User: The target is the probable molybdenum cofactor guanylyltransferase from Methanothermobacter thermautotrophicus.

Target sequence: MSELDSVAVLCGGRGRRMGSDKGLLLMDDRPFIEIITAKLLGHFSDVLVVLRDTDQAGTYRGILDDRVRILTDELPGAGPLGGIYTALGNISGDAALFLPCDAPLVTDEFLVNMKECFRRLGDSCDAIVPWGDDGPEPLHAVYSARVRGTVEALLSKNKRRVGTLIESINSCRIAAIRLDPTLQSFRNFNRPEDLRI

Starting binder: NKNKNYSPKQKKIRKLLERIKKFLVKAVNWMRAQGGPPSDLERKIIKLIKFIRSLLEKDVIDVKDAKKVVKEAKKIAKEYRKVKKAKQ

Backbone model:
Amino acid sequence: MSELDSVAVLCGGRGRRMGSDKGLLLMDDRPFIEIITAKLLGHFSDVLVVLRDTDQAGTYRGILDDRVRILTDELPGAGPLGGIYTALGNISGDAALFLPCDAPLVTDEFLVNMKECFRRLGDSCDAIVPWGDDGPEPLHAVYSARVRGTVEALLSKNKRRVGTLIESINSCRIAAIRLDPTLQSFRNFNRPEDLRI
Amino acid sequence: NKNKNYSPKQKKIRKLLERIKKFLVKAVNWMRAQGGPPSDLERKIIKLIKFIRSLLEKDVIDVKDAKKVVKEAKKIAKEYRKVKKAKQ
């Protein structure tokens, strides 16, 4: 039974405007991505950030701790599945936790609890997906490296939703509130006004 | 650490710098939300935020440095309003 030592933050682009990188929004005076990765370095030995391209990578390299590995999306235009595919091909172990770059309030409790879930379920599940009242949290989930072939098959059929990936593999559900009773880990910040309180 | 017991003059300077920093953070976040490549203005704002942070870490902030911040922040505010108005 292996430990969950890899985590990837998805900051890669859609085909839209480059300047709306949510990872670069500031909470107080620090970029989201700096806040998130600093916390992750306290819990994981293999911390990755998946970015759209080399220009974005240059900007992020100046912000991030040297221990954080920066990857560029191998499957441009594939959305979050491209980032998942890219990271899983570059981790040091057999699975990784995934996090979005627009959720800077990720808690220590969430991280510890997800590692424990992986200890119990990692050999029997292709993914461990938090599930709340409004459905799955597929970008706060653990994915096994063995799902790369499924991702590739879905993309070849022009199916790009992470929800479709979850339906196509052996996904285990965990109640989001069991992972983080405060649910702060799942709060997304998409606009400057969302940073109030 | 911000638990230090500052003089009234130092407290006033620190409050002013914090207010300026909050404005600069709001400006950067607005600009980054608009999309497009990073601008010269954005770089100036980030540089000034870093300078303010370094001053706030000191036991005593030199009045000359606080004046530099105010001067640069006024230039940035002017330029930012112009950019914001033109973004239509």

Reply: Every structure and binding outcome here comes from computation rather than experiment.

User: The binder's loop residue Gly35 grazes target Gly19 and Ser20. Rate Gly35 to Gln: helps, hurts, or neutral?

Reply: It hurts predicted binding, so the start remains the template, the best design so far. The variant cannot be placed reliably on the target. The loop may need glycine's small size or flexibility.

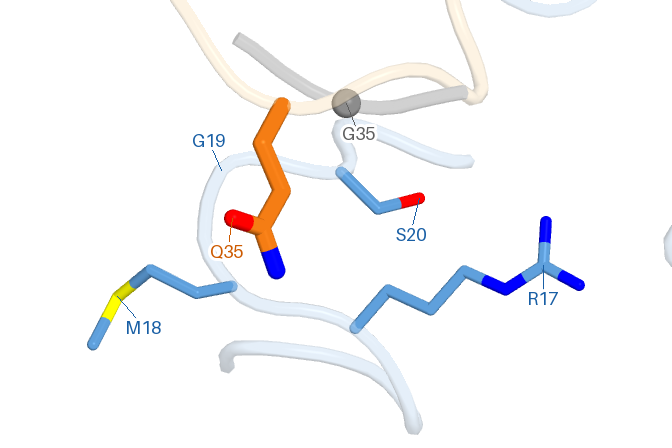
Gly35 to Gln, with the old side chain gray, the new one orange, and target Arg17, Met18, Gly19 and Ser20 blue. Each close-up shows one of several predicted models, with close polar atoms joined by dashes; the description keeps to bonds found in a majority of the models.

User: Asn29, in binder helix 1, touches target Leu25, Leu26 and Pro192 and hydrogen-bonds to the Leu26 backbone. Does Asn29 to Arg make the binder less effective?

Reply: Yes, it is predicted to be less effective. No dependable binding arrangement emerges; arginine may be too long for asparagine's niche.

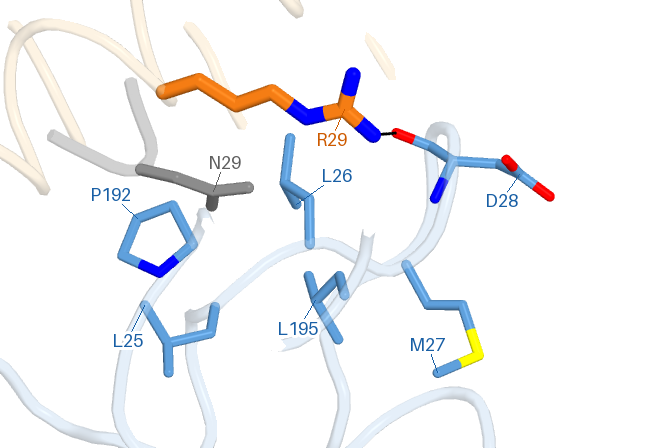
Asn29 to Arg, with target Leu25, Leu26 and Pro192.

User: Arg32, in binder helix 1, rests on target Leu24 and hydrogen-bonds to its backbone. Arg43, in binder helix 2, has no steady contact. What's the verdict on Arg32 to Gln with Arg43 to Lys?

Reply: Favourable: predicted binding improves greatly, and this becomes the template. Gln32 keeps the backbone bond and lies against target Leu25, while Lys43 forms a salt bridge with target Asp55 and touches Thr59. The binder shifts, bringing its Pro38 onto target Asp21 and Leu24, and its Ile46 onto Leu24. The smaller side chains may allow better seating, though neither swap can be credited alone.

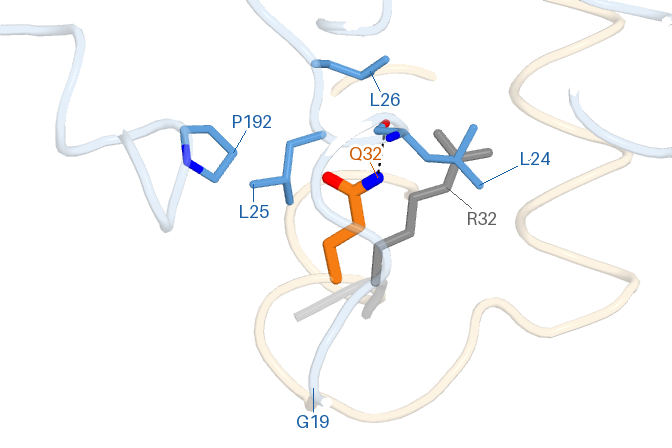
Arg32 to Gln, with target Leu24, Leu25 and Leu26.

User: Val28, in binder helix 1, sits against target Leu26, and the binder's loop residue Gly36 brushes target Met18, Gly19 and Ser20. Could Val28 to Met with Gly36 to Phe boost binding?

Reply: No, modelled binding falls sharply. Met28 still meets target Leu26, and Phe36 only skims target Arg17 and Gly19. Binder Gly35 gains a backbone bond to target Arg17, but binder Pro38 moves to target Gly19 and Ser20, and binder Lys43 loses its salt bridge. The added bulk may displace the loop.

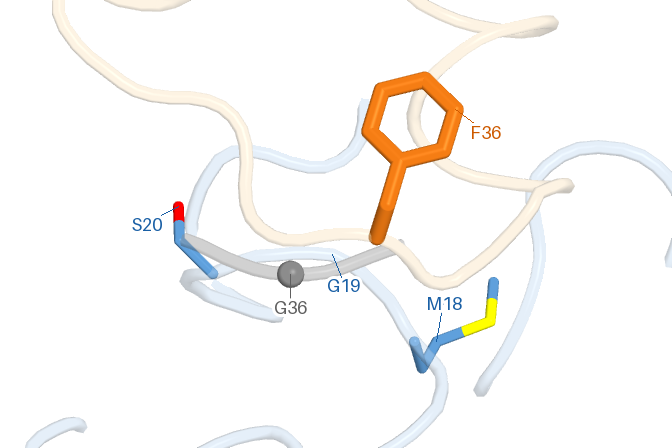
Gly36 to Phe, with target Met18, Gly19 and Ser20.

User: In the template, Asn29 touches target Pro192, and Gly36 skims target Met18 through Ser20. Should Asn29 to Arg with Gly36 to Asn go into affinity maturation?

Reply: No; the pair seems to undermine predicted binding. Arg29 hydrogen-bonds to the backbone of target Asp28, but binder Val25 leaves target Leu26 and binder Ile46 leaves target Leu24. The new bond probably cannot repay that lost hydrophobic contact.

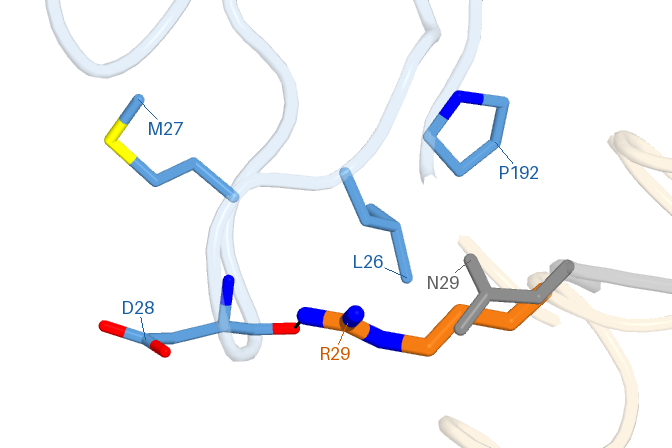
Asn29 to Arg, with target Leu26, Asp28 and Pro192.

User: Val25, in binder helix 1, contacts target Leu26 and Asp29, while Pro38 in the binder's loop contacts target Asp21 and Leu24. How do you rate Val25 to Arg with Pro38 to Tyr?

Reply: This step hurts predicted binding badly and leaves the binder's position uncertain. A long charged side chain beside a target leucine, or the loss of proline's rigidity, could be responsible.

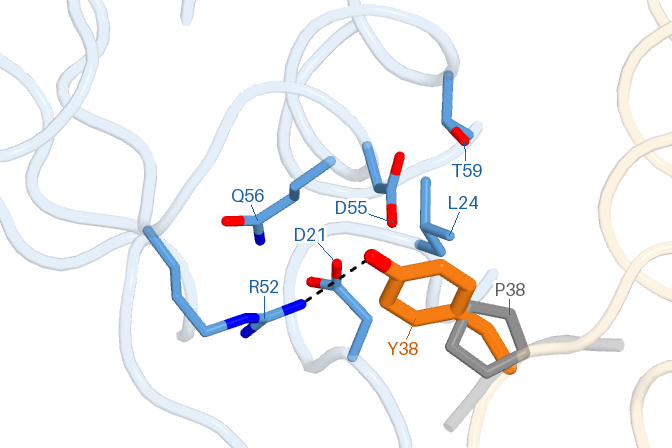
Pro38 to Tyr, with target Asp21, Leu24 and Thr59.

User: Lys21, in binder helix 1, salt-bridges target Asp29, which Ile49 in binder helix 2 also touches. That helix's Lys50 and Arg53 both pair with target Glu34, and bond to the backbones of target Ile63 and Asp29 respectively. Do Lys21 to Asn, Ile49 to Arg, Lys50 to Tyr and Arg53 to Asp together make the binder less effective?

Reply: Yes, far less effective in the prediction, with no trustworthy placement. Removing positive partners of target Asp29 and Glu34 while adding a negative charge plausibly spoils the match to this acidic patch.

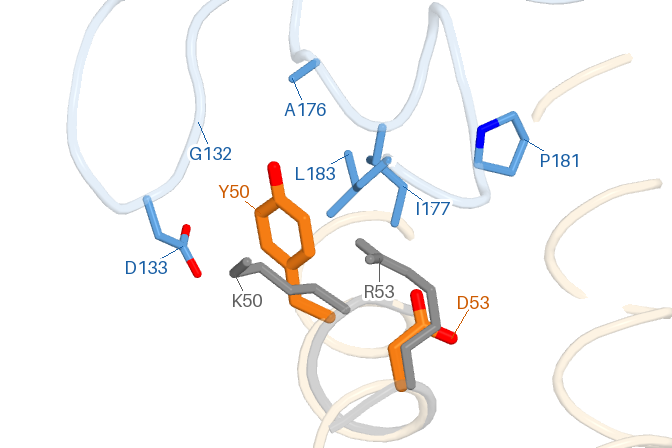
Lys50 to Tyr and Arg53 to Asp, with the old binder overlaid on the new pose and target Asp133, Ile177 and Pro181 drawn.

User: Binder Ile49 and Arg53 both lean on target Asp29, with Arg53 also reaching target Arg30 and Glu34. What's the verdict on Ile49 to Leu with Arg53 to Asn?

Reply: Unfavourable, with much weaker computed binding. Leu49 merely grazes target Leu26 and Asp29, and Asn53 hardly reaches target Asp29 and Arg30. Losing arginine's salt bridge and backbone bond likely outweighs contacts gained elsewhere, although leucine's different shape may contribute.

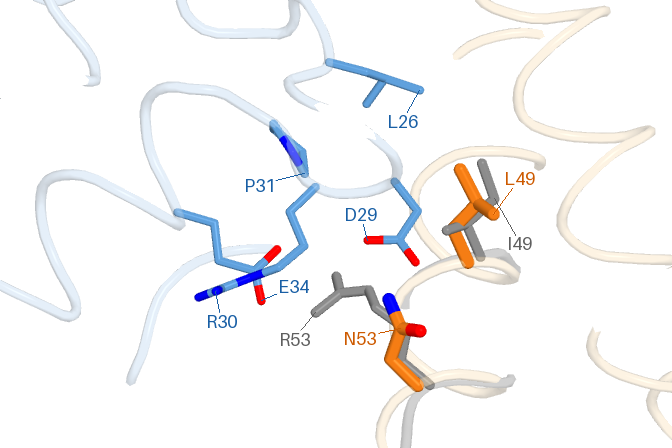
Arg53 to Asn and Ile49 to Leu, with target Leu26, Asp29, Arg30 and Glu34.

User: Binder Gln32 bonds to target Leu24's backbone, and binder Gly36 brushes target Met18 through Ser20. Binder Pro38 meets target Asp21 and Leu24, and binder Lys43 meets target Asp55 and Thr59. Could Gln32 to Trp, Gly36 to Gln, Pro38 to Met and Lys43 to Asn strengthen binding?

Reply: No, they are expected to reduce it greatly. Trp32 spreads over target Ser20, Asp21, Leu24 and Leu25 without the backbone bond. Gln36 skims target Gly19, Met38 touches target Leu24, and Asn43 hydrogen-bonds to target Thr59. Binder positions 43 and 50 lose their salt bridges, so broader packing apparently fails to replace the polar links.

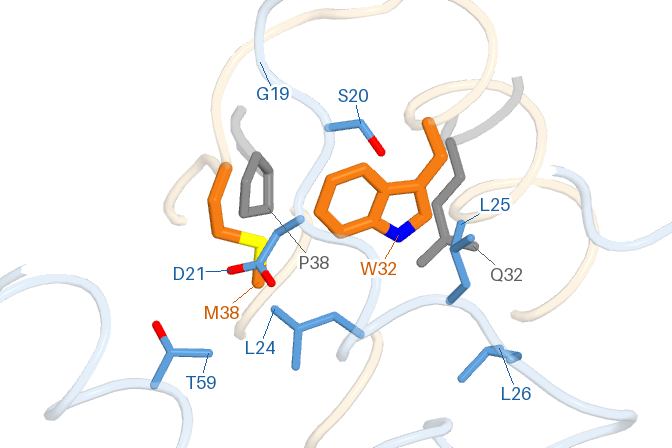
Gln32 to Trp and Pro38 to Met, with target Ser20, Asp21, Leu24 and Leu25.

User: Binder Gly36 lightly touches target Met18 through Ser20, and binder Ile46 rests on target Leu24 and Ile63. Ser39 in binder helix 2 and Lys87 in helix 3 have no lasting contacts. Should Gly36 to Asn, Ser39 to Lys, Ile46 to Leu and Lys87 to Ala go forward?

Reply: Yes; predicted binding rises slightly, making this the template. Lys39 salt-bridges target Asp55 in place of binder Lys43 and touches target Gln56, to which binder Glu42 now hydrogen-bonds. Leu46 stays on target Leu24, though binder Pro38 loses its packing. Asn36 and Ala87 make no steady contact. The new polar contacts may explain the small gain, but no swap is isolated.

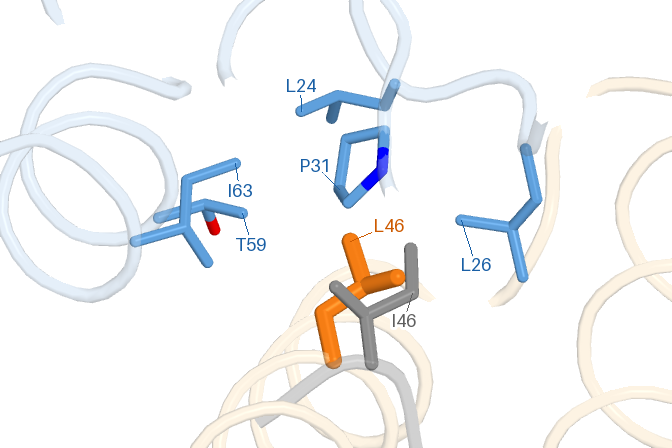
Ile46 to Leu, with target Leu24, Leu26 and Ile63.

User: Binder Ile49 lies against target Asp29. Does Ile49 to Tyr help, hurt, or change nothing?

Reply: It hurts modelled binding severely, and no convincing complex forms. The ring may be too large for this spot.

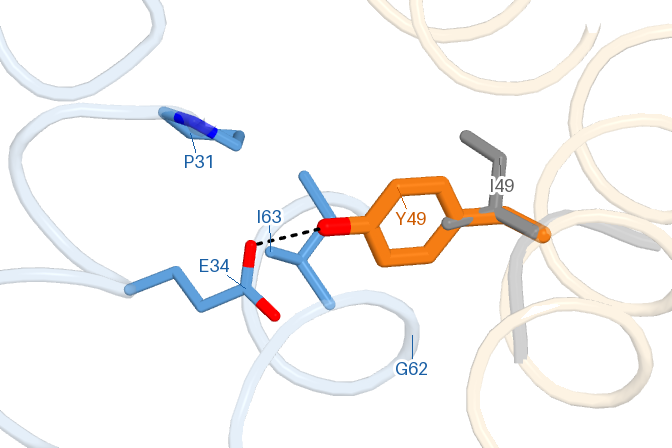
Ile49 to Tyr, with the old binder overlaid on the new pose and target Pro31, Glu34, Gly62 and Ile63 drawn.

User: The binder's Glu18 in helix 1, Leu48 and Glu57 in helix 2, and Arg81 in helix 3 lack steady target contacts. Do Glu18 to Asn, Leu48 to Asn, Glu57 to Lys and Arg81 to Lys make it less effective?

Reply: No; it is predicted to be about equally effective, so the template stays. Binder Lys43 slips off target Gly58 and binder Arg53 loses its backbone bond. The new residues do not engage the target either, probably explaining the level result.

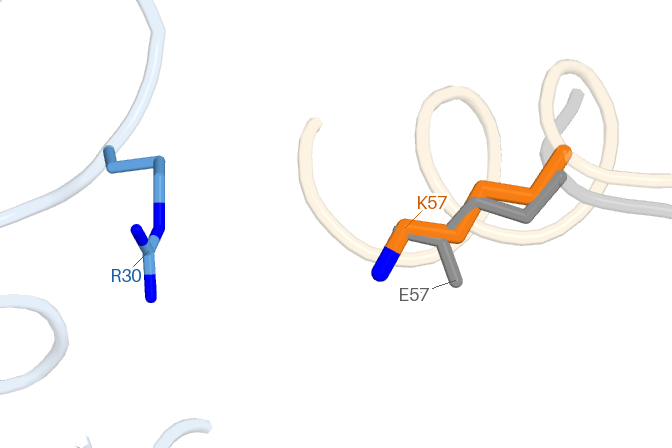
Glu57 to Lys, with target Arg30.

User: Binder Val25 nestles against target Leu26 and Asp29. What's the verdict on Val25 to Asn?

Reply: Unfavourable, with far weaker predicted binding. Asn25 hydrogen-bonds to target Asp29 but gives up Leu26. Elsewhere, the binder gains backbone bonds to target Arg17 and loses its contacts with Gln56. Position 25 seems to need a nonpolar side chain, which also fits the step containing arginine there.

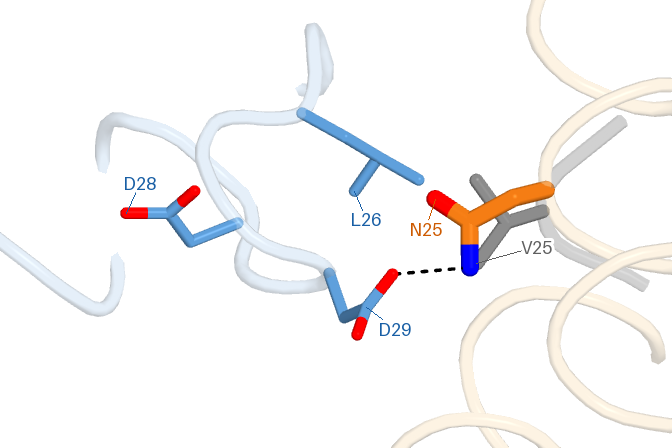
Val25 to Asn, with target Leu26, Asp28 and Asp29.

User: Lys47, in binder helix 2, has no consistent target partner. Could Lys47 to Tyr boost binding?

Reply: Yes, computed binding improves, and this becomes the template. Tyr47 hydrogen-bonds to the backbones of target Gly58, Thr59 and Gly62 and lies over Gly62 and Ile63. The glycines probably leave this target helix open to a flat ring and its hydroxyl, outweighing the contacts lost by binder Lys39, Glu42 and Lys43.

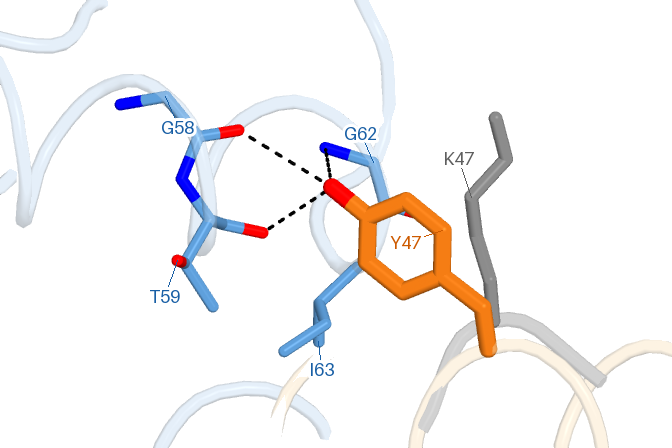
Lys47 to Tyr, with target Gly58, Thr59, Gly62 and Ile63.

User: Binder Arg81 sits clear of the target. Should Arg81 to Lys alone go into affinity maturation?

Reply: Optional; predicted binding seems unaffected, and the template keeps arginine. Lys81 is also out of reach, which likely explains why. Some distant contacts shift, with binder Ala33 replacing Asn29 against target Pro192.

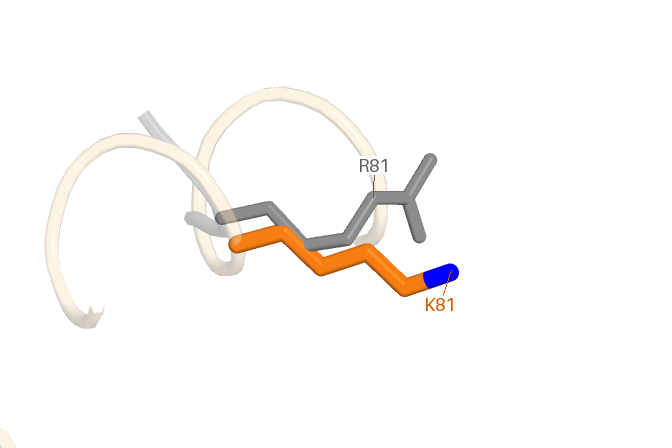
Arg81 to Lys, with no target residue near enough to draw.

User: Binder Gln32 bonds to target Leu24's backbone and touches Leu25. How do you rate Gln32 to Met?

Reply: It hurts predicted binding. Met32 rests against target Leu24 and Leu25, but its side chain cannot donate the hydrogen bond. Contacts gained elsewhere do not compensate, suggesting that this bond matters.

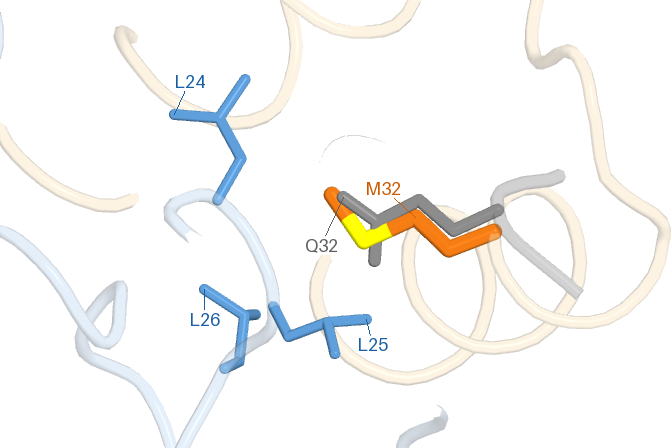
Gln32 to Met, with target Leu24, Leu25 and Leu26.

User: Which design ranks highest overall?

Reply: The template carrying Arg32 to Gln, Gly36 to Asn, Ser39 to Lys, Arg43 to Lys, Ile46 to Leu, Lys47 to Tyr and Lys87 to Ala. It is predicted to bind far better than the start, with a confidently modelled interface.

Its sequence: NKNKNYSPKQKKIRKLLERIKKFLVKAVNWMQAQGNPPKDLEKKILYLIKFIRSLLEKDVIDVKDAKKVVKEAKKIAKEYRKVKKAAQ

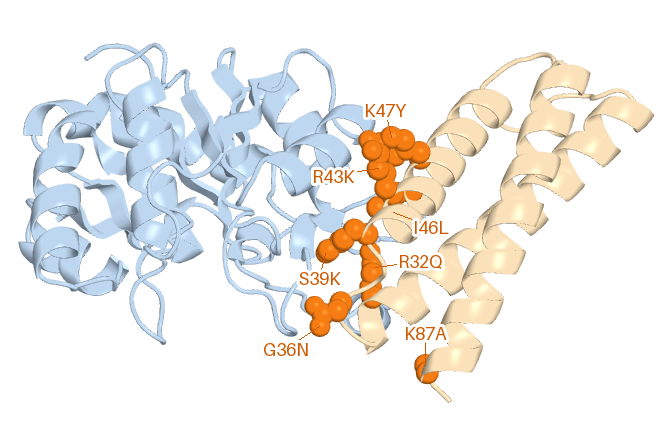
The whole final complex, with the target pale blue, the binder pale orange and side chains that differ from the start as orange spheres.

User: What does this target want from a binder?

Reply: The predictions favour nonpolar side chains over target Leu24 and Leu26, supplied by binder Val25, Val28 and Leu46. They also favour hydrogen-bond donors facing exposed backbone: binder Gln32 at target Leu24, and binder Tyr47 and Lys50 around target Gly62 and Ile63. The target's acidic Asp29 and Glu34 suit positive partners, binder Lys21 and Arg53, with binder Ile49 alongside.

On the binder, they argue against a polar residue at 25, arginine at 29, losing the donor at 32, glutamine at 35 and tyrosine at 49. Bulky residues at 36 or 38 and replacing Arg53 also look risky, though that evidence comes only from combined swaps.